# Mutating a nanobody against a Streptomyces acyl carrier protein

The target is an acyl carrier protein from Streptomyces, possibly one domain of a larger chain. The site is a mostly helical surface with an adjoining loop, where hydrophobic and acidic side chains lie close together. The binder is a 126-residue nanobody. All structures and binding effects here are computed, and none comes from an experiment.

Target sequence: MLVSYQTLAGYVSYHFGIEAETLRPDLTFEDLEMDSLALMELVVVIESETGIQIPDDAGEIGPHTTLAEAAAAVSRIAECAAR

Starting nanobody: DVQLVESGGGLVQAGGSLRLSCAASGFTFSEAVMYWGRQAPGKGREWVSGIIIRIGWKAYASSVKGRFTISRDNAKNTLYLQMNNLKPEDTALYYCVKLDLVPNEVTGGLDRKYYWGQGTQVTVSS

Backbone model:
Amino acid sequence: MLVSYQTLAGYVSYHFGIEAETLRPDLTFEDLEMDSLALMELVVVIESETGIQIPDDAGEIGPHTTLAEAAAAVSRIAECAAR
Amino acid sequence: DVQLVESGGGLVQAGGSLRLSCAASGFTFSEAVMYWGRQAPGKGREWVSGIIIRIGWKAYASSVKGRFTISRDNAKNTLYLQMNNLKPEDTALYYCVKLDLVPNEVTGGLDRKYYWGQGTQVTVSS
């Protein structure tokens, strides 16, 4: 199961009230002014929407992660879980 | 029905420590997403810390990072907040909070629903 950039951007826009037209694949969560509490809540949203269980040591999901990188990281996690 | 009962508040000198507890029931604790929130006199509520209990993913407001530690004990269905190096600005009513994501039938998305405990008072004197 793949989580596209468009899907992740939709979650960010809907749940954090950020206008969709301002989101780009190369923006980081820090660029969006999302603190650790907001990032944790995004992880909760992704798990609830997709059923993908994200470990706390995902490696690639942090303040410096871009939206595109986060989508790729979640998709990689989903492929490992599906094996 | 969700029940959250906080304890461990009190009066403490600046620089001191307290440990808050939240006894939880009415849901599967090990699968929950929970927060500590607080409300200072005359101010709105703010988040202090959060945890995805299943995996131990923890988060903190910048104002408490490095001083406060969220943790849990799944065997006791209990959430904790260890508060060190307390400051007068930490004075507030502290709440244990559970987050649910519930389907919104109109939008097709998920809405956030929060369950709040009664709160426990922390007062930090200078």
């Amino acid at each position: 199961m793949l989580v596209s950039y468009q899907t992740l951007a939709g979650y960010v826009s809907y749940h954090f009230g950020i206008e969709a037209e301002t989101l780009r694949p190369d923006l980081t969560f820090e660029d969006l002014e999302m603190d650790s509490l907001a990032l944790m809540e995004l992880v909760v949203v992704i798990e609830s929407e997709t059923g993908i269980q994200i470990p706390d040591d995902a490696g690639e999901i942090g303040p410096h992660t871009t939206l595109a990188e986060a989508a790729a990281a979640v998709s990689r996690i989903a492929e490992c879980a599906a094996r | 029905d969700v029940q959250l009962v906080e304890s461990g508040g009190g009066l403490v000198q600046a620089g001191g420590s307290l440990r808050l507890s939240c006894a939880a029931s009415g849901f599967t604790f090990s699968e929950a997403v929970m927060y500590w929130g607080r409300q200072a006199p005359g101010k709105g509520r703010e988040w202090v810390s959060g945890i995805i209990i299943r995996i131990g993913w923890k988060a903190y407001a910048s104002s408490v990072k490095g001083r406060f530690t969220i943790s849990r004990d799944n065997a006791k269905n209990t959430l904790y907040l260890q508060m060190n190096n307390l400051k007068p600005e930490d004075t507030a009513l502290y709440y244990c909070v559970k987050l649910d994501l519930v389907p919104n039938e109109v939008t097709g998305g998920l809405d956030r629903k929060y369950y709040w405990g009664q709160g426990t008072q922390v007062t930090v004197s200078s």

Residues are numbered sequentially along each chain, without an antibody numbering scheme. Every mutation is in the binder, and each step is made on and compared with the best design so far.

## Step 1: Tyr35Asp

Incorporating Tyr35Asp is predicted to reduce affinity sharply. Tyr35, in CDR1, rests against target Leu37 and Met40, whereas the variant cannot be placed on the target with confidence. Trading a ring for a charge beside hydrophobic side chains is probably costly. Tyr35 stays.

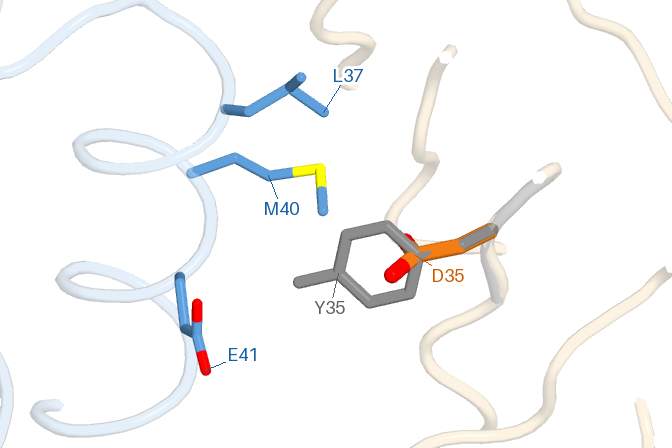
Tyr35Asp, laid onto the earlier pose, near target Leu37, Met40 and Glu41, with the old side chain gray, the new one orange and target residues blue. Throughout, dashed lines are the polar contacts of just the one model drawn; a bond that most other predictions lack is treated as absent in the text.

## Step 2: Arg54Ile

Arg54Ile seems to hurt predicted binding. In CDR2, Arg54 forms a salt bridge with target Glu47 and lies against Gln53. Isoleucine cannot pair with the acid and only grazes Gln53, while binder Ile55 loses contact with target Asp56. Arg54 stays.

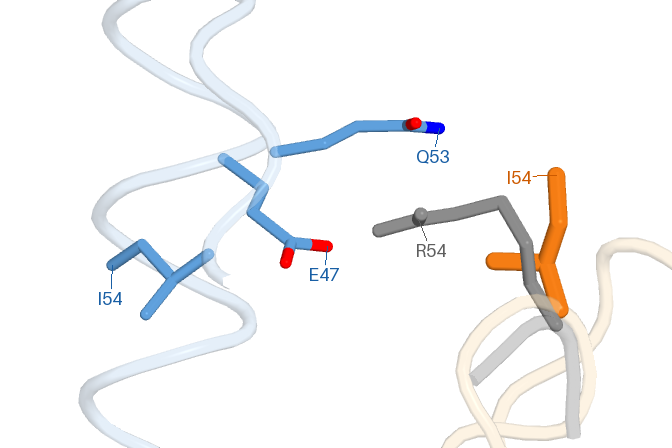
Arg54Ile with target Glu47, Gln53 and Ile54.

## Step 3: Arg112Lys

For the Arg112Lys variant, we'd expect stronger binding. This CDR3 lysine preserves arginine's salt bridge with target Glu41 and hydrogen bond to the His15 backbone, and adds packing against His15. The slimmer side chain may fit better, although binder Trp57 loses target Met40 and binder Thr107 loses its hydrogen bond to target Tyr14. The mutation is carried forward.

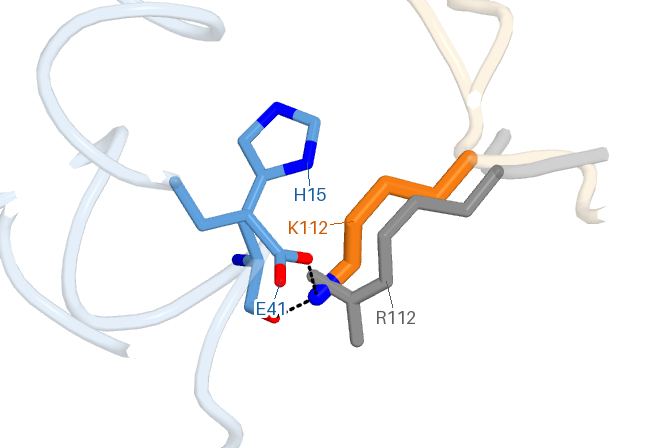
Arg112Lys with target His15 and Glu41.

## Step 4: Tyr35Ser and Leu101Phe

Together, Tyr35Ser and Leu101Phe greatly weaken predicted affinity. Tyr35 covers target Leu37 and Met40 and by now also hydrogen-bonds to Glu41, while serine makes no lasting contact. In CDR3, Leu101 lies across target Val44, Val45 and Ser48; phenylalanine shifts to Glu41 and Val44. Either change could spoil the hydrophobic fit, and both are dropped.

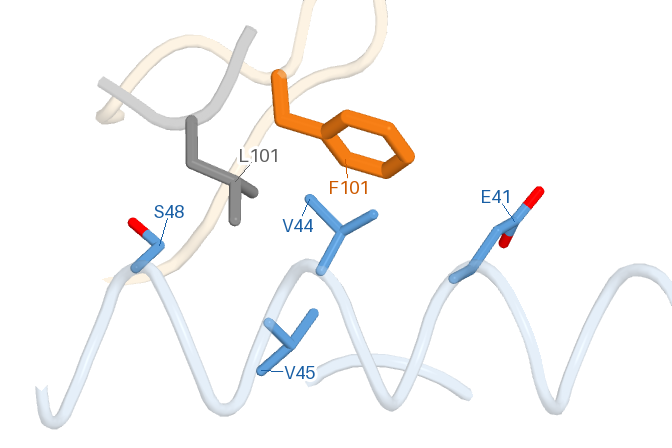
Leu101Phe with target Glu41, Val44, Val45 and Ser48.

## Step 5: Ile51Glu and Leu101Asp

For binding to the target, Ile51Glu with Leu101Asp is predicted to be highly detrimental. No reliable pose emerges. Ile51, in CDR2, only brushes target Met40, so glutamate might disturb the nanobody's own packing. Aspartate puts a charge where Leu101 covers the target's valines. Their effects cannot be separated, and neither is kept.

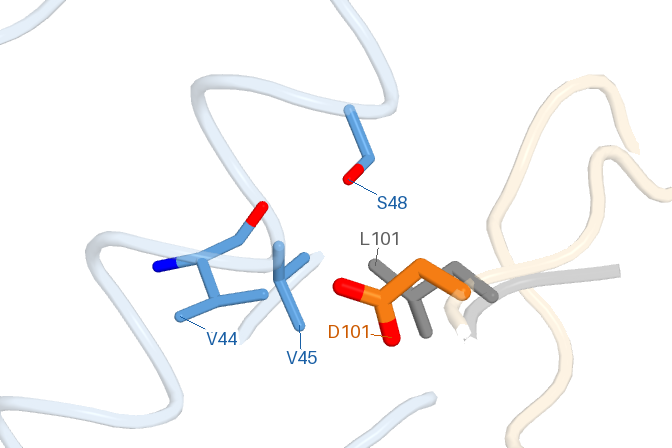
Leu101Asp, laid onto the earlier pose, with target Val44, Val45 and Ser48.

## Step 6: Ile55Leu and Tyr114Lys

Incorporating Ile55Leu and Tyr114Lys is expected to lower affinity substantially. In CDR2, Ile55 rests on target Asp56, while leucine only skims Ile54 and Asp56. In CDR3, lysine forms no steady replacement for Tyr114's hydrogen bond to target Glu41, despite its opposite charge. Binder Tyr35 and Leu99 also lose Glu41, which may outweigh new packing by Trp57. Both mutations are dropped.

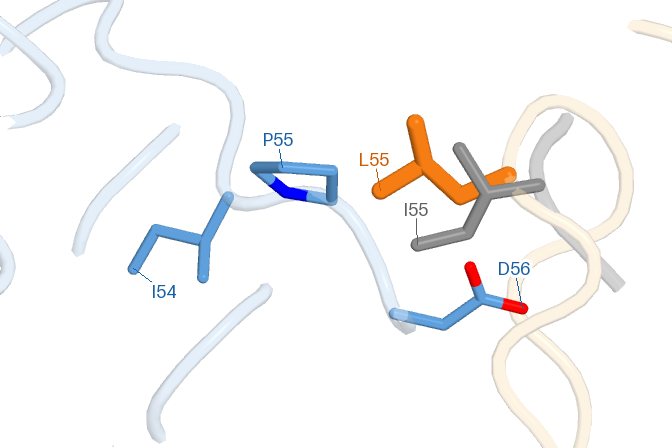
Ile55Leu with target Ile54, Pro55 and Asp56.

## Step 7: Tyr114Pro

Tyr114Pro appears to hurt binding in the model. Proline cannot supply tyrosine's hydrogen bond to target Glu41. Binder Tyr35 and Leu99 again lose that residue, and Lys112 loses its bond to the target's His15 backbone. Both replacements of Tyr114 thus coincide with wider losses, suggesting that it supports neighbouring contacts. Tyr114 stays.

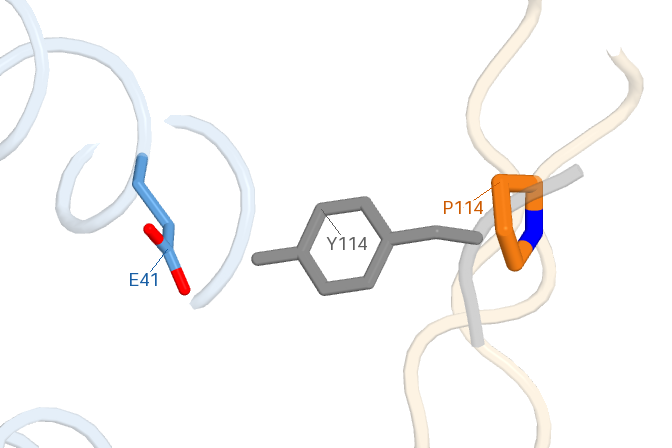
Tyr114Pro with target Glu41.

## Step 8: Ala59Tyr

With Ala59Tyr, we'd expect weaker binding than for the best design so far. Ala59, in CDR2, sits against target Ser36, Leu37 and Met40. Tyrosine retains the last two, but Ser36 loses both this contact and its backbone hydrogen bond with binder framework residue Tyr60. The ring probably prevents a close approach, so Ala59 stays.

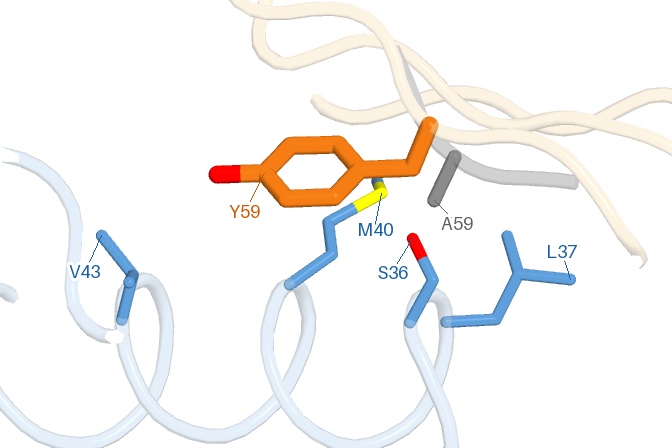
Ala59Tyr with target Ser36, Leu37, Met40 and Val43.

## Step 9: Pro103Arg and Lys112Asn

Pro103Arg and Lys112Asn together improve predicted affinity. In CDR3, Pro103 has no stable target contact, whereas arginine forms a salt bridge with target Glu49. Asn112 gives up lysine's salt bridge and His15 contacts but hydrogen-bonds to target Glu41. Binder Thr107 regains target Tyr14, and Trp57 regains Met40, though Leu101 loses Ser48. Neither mutation can be credited alone, and both are carried forward.

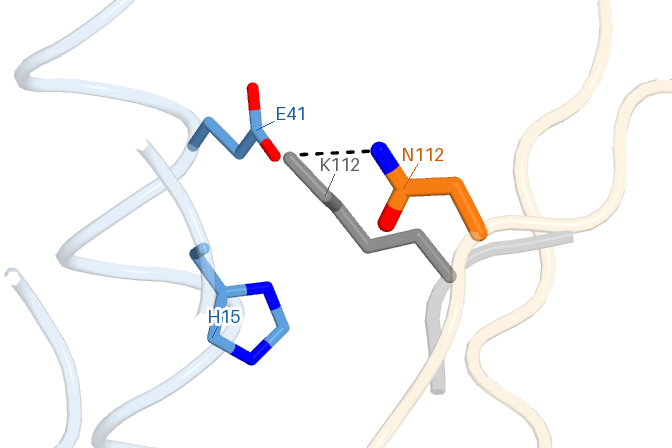
Lys112Asn with target His15 and Glu41.

## Step 10: Asn104Pro and Thr107Asp

For modelled binding, Asn104Pro with Thr107Asp is detrimental. Asn104 lightly touches target Tyr14, and Thr107 both hydrogen-bonds to it and packs against it. Neither replacement holds a target contact. Proline may reshape CDR3, or aspartate may suit this acidic target poorly. Both are dropped.

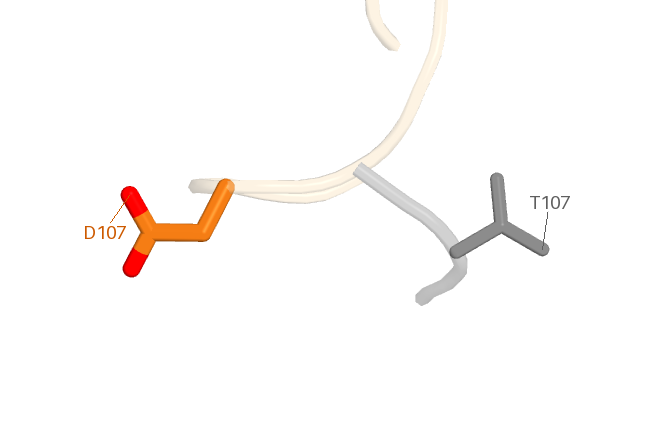
Thr107Asp, with the old binder laid onto the new pose and no target residue close enough to draw.

## Step 11: Ile53Val

Incorporating Ile53Val is predicted to leave affinity about the same. Neither side chain at this CDR2 position makes steady contact with the target, which plausibly explains why removing one carbon matters little. Ile53 stays.

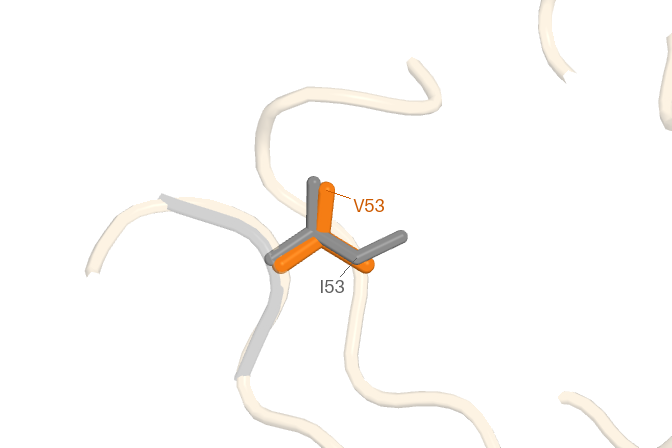
Ile53Val, with no target residue close enough to draw.

## Step 12: Val33Ala and Leu101Pro

Val33Ala with Leu101Pro seems to hurt predicted binding badly. In CDR1, alanine still touches target Val44, as valine does. Proline at 101 also keeps Val44 but exchanges Val45 for Ser48. These contacts hardly explain so large a drop; thinner hydrophobic cover or a constrained CDR3 backbone could contribute. Neither mutation is kept.

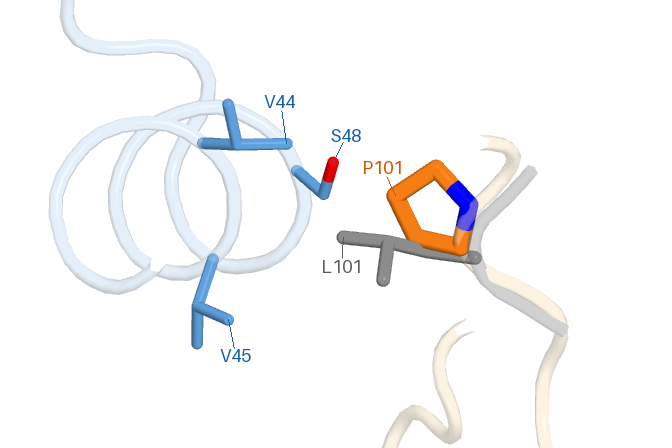
Leu101Pro with target Val44, Val45 and Ser48.

## Step 13: Ile55Ser

For the Ile55Ser variant, we'd expect tighter binding. Serine gives up isoleucine's packing on target Asp56 and only brushes that residue and Ile54. Nearby, binder Trp57 gains contact with target Ile54 and Ile61. A small polar residue may let the tryptophan settle against the target's loop. The mutation is carried forward.

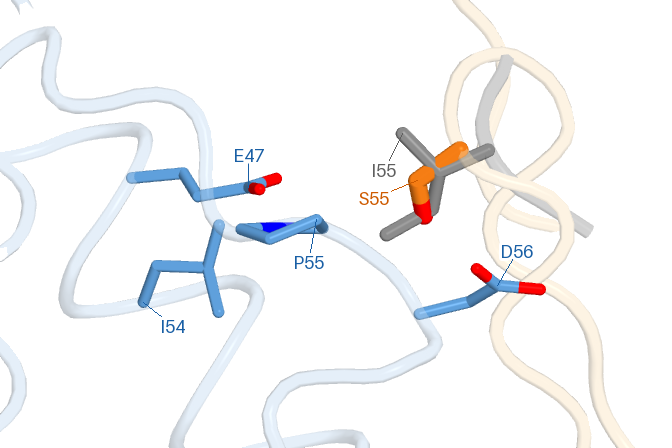
Ile55Ser with target Glu47, Ile54, Pro55 and Asp56.

## Step 14: Arg54Tyr

Arg54Tyr weakens computed affinity. By now, Arg54 lies against target Gln53 without its earlier salt bridge. Tyrosine keeps Gln53 and adds packing and a hydrogen bond with Glu47, so the contacts do not explain the decline. Since isoleucine also fared worse, positive charge near this acidic surface may matter. Arg54 stays.

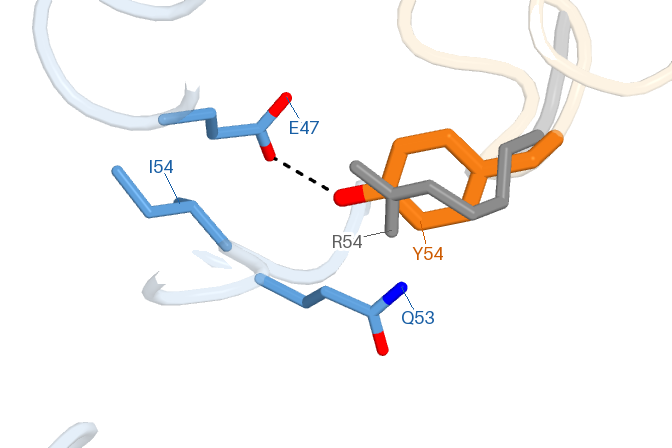
Arg54Tyr with target Glu47, Gln53 and Ile54.

## Step 15: Gly50Ile

For binding to the target, Gly50Ile is expected to be strongly detrimental. Gly50, in CDR2, scarcely reaches target Leu37 and Met40. Isoleucine packs against both, but binder Tyr35 loses them and binder Ile52 loses target Val43. The added bulk apparently displaces better-fitting neighbours. Gly50 stays.

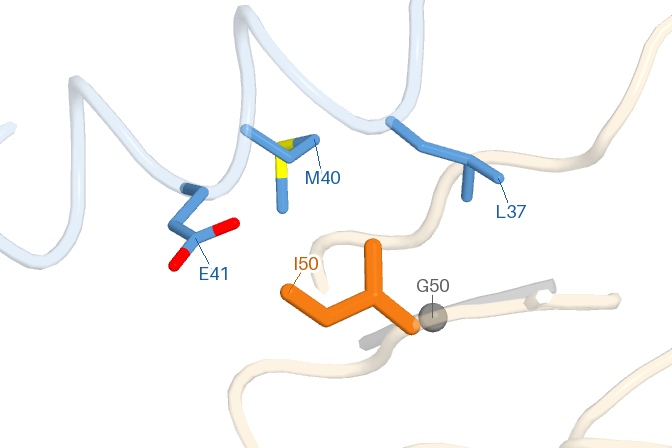
Gly50Ile with target Leu37, Met40 and Glu41.

## Step 16: Ser55Arg

Incorporating Ser55Arg is predicted to cut affinity sharply. Where serine makes only glancing contacts, arginine forms a salt bridge with target Glu47 and a hydrogen bond to the Ile54 backbone. However, binder Trp57 loses target Ile61. That loss may not explain the whole drop, but it fits a preference for a small residue at 55. Ser55 stays.

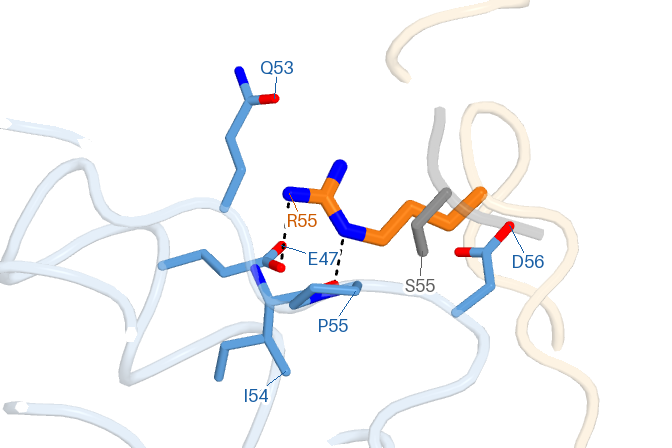
Ser55Arg with target Glu47, Gln53, Ile54, Pro55 and Asp56.

## The final design

The best design overall comes from step 13 and differs from the start by Ile55Ser, Pro103Arg and Arg112Asn. Its interface is modelled with confidence, and its predicted binding is far better than the starting design's.

Final nanobody: DVQLVESGGGLVQAGGSLRLSCAASGFTFSEAVMYWGRQAPGKGREWVSGIIIRSGWKAYASSVKGRFTISRDNAKNTLYLQMNNLKPEDTALYYCVKLDLVRNEVTGGLDNKYYWGQGTQVTVSS

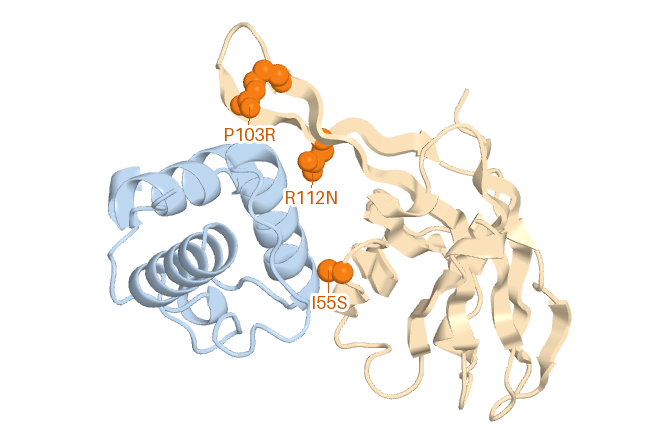
The final complex, with the target pale blue, the binder pale orange and side chains that differ from the start as orange spheres.

## What this target wants

The predictions favor close hydrophobic cover of target Leu37, Met40, Val43, Val44 and Val45, supplied by binder Val33, Tyr35, Ile52, Trp57 and Leu101. They also favor small residues alongside. Gly50 appears to leave room for Tyr35, Ala59 for Tyr60's backbone bond to target Ser36, and Ser55 for Trp57 to lie along the target's loop.

Around this core, the models favor polar and basic side chains. Binder Arg54 lies against target Gln53, and Arg103 pairs with Glu49. Binder Asn112 hydrogen-bonds to target His15 and Glu41 in the final model, while Thr107 and Asp111 bond to Tyr14. Tyr114 is worth keeping, although it has no steady contact in that model.

The predictions argue against acids facing the hydrophobic patch and against bulk at binder positions 50, 55 and 59. All replacements of Leu101 also fared poorly, though each came with a second mutation. An added salt bridge or hydrogen bond does not by itself promise better predicted binding, especially when neighbouring residues lose their packing.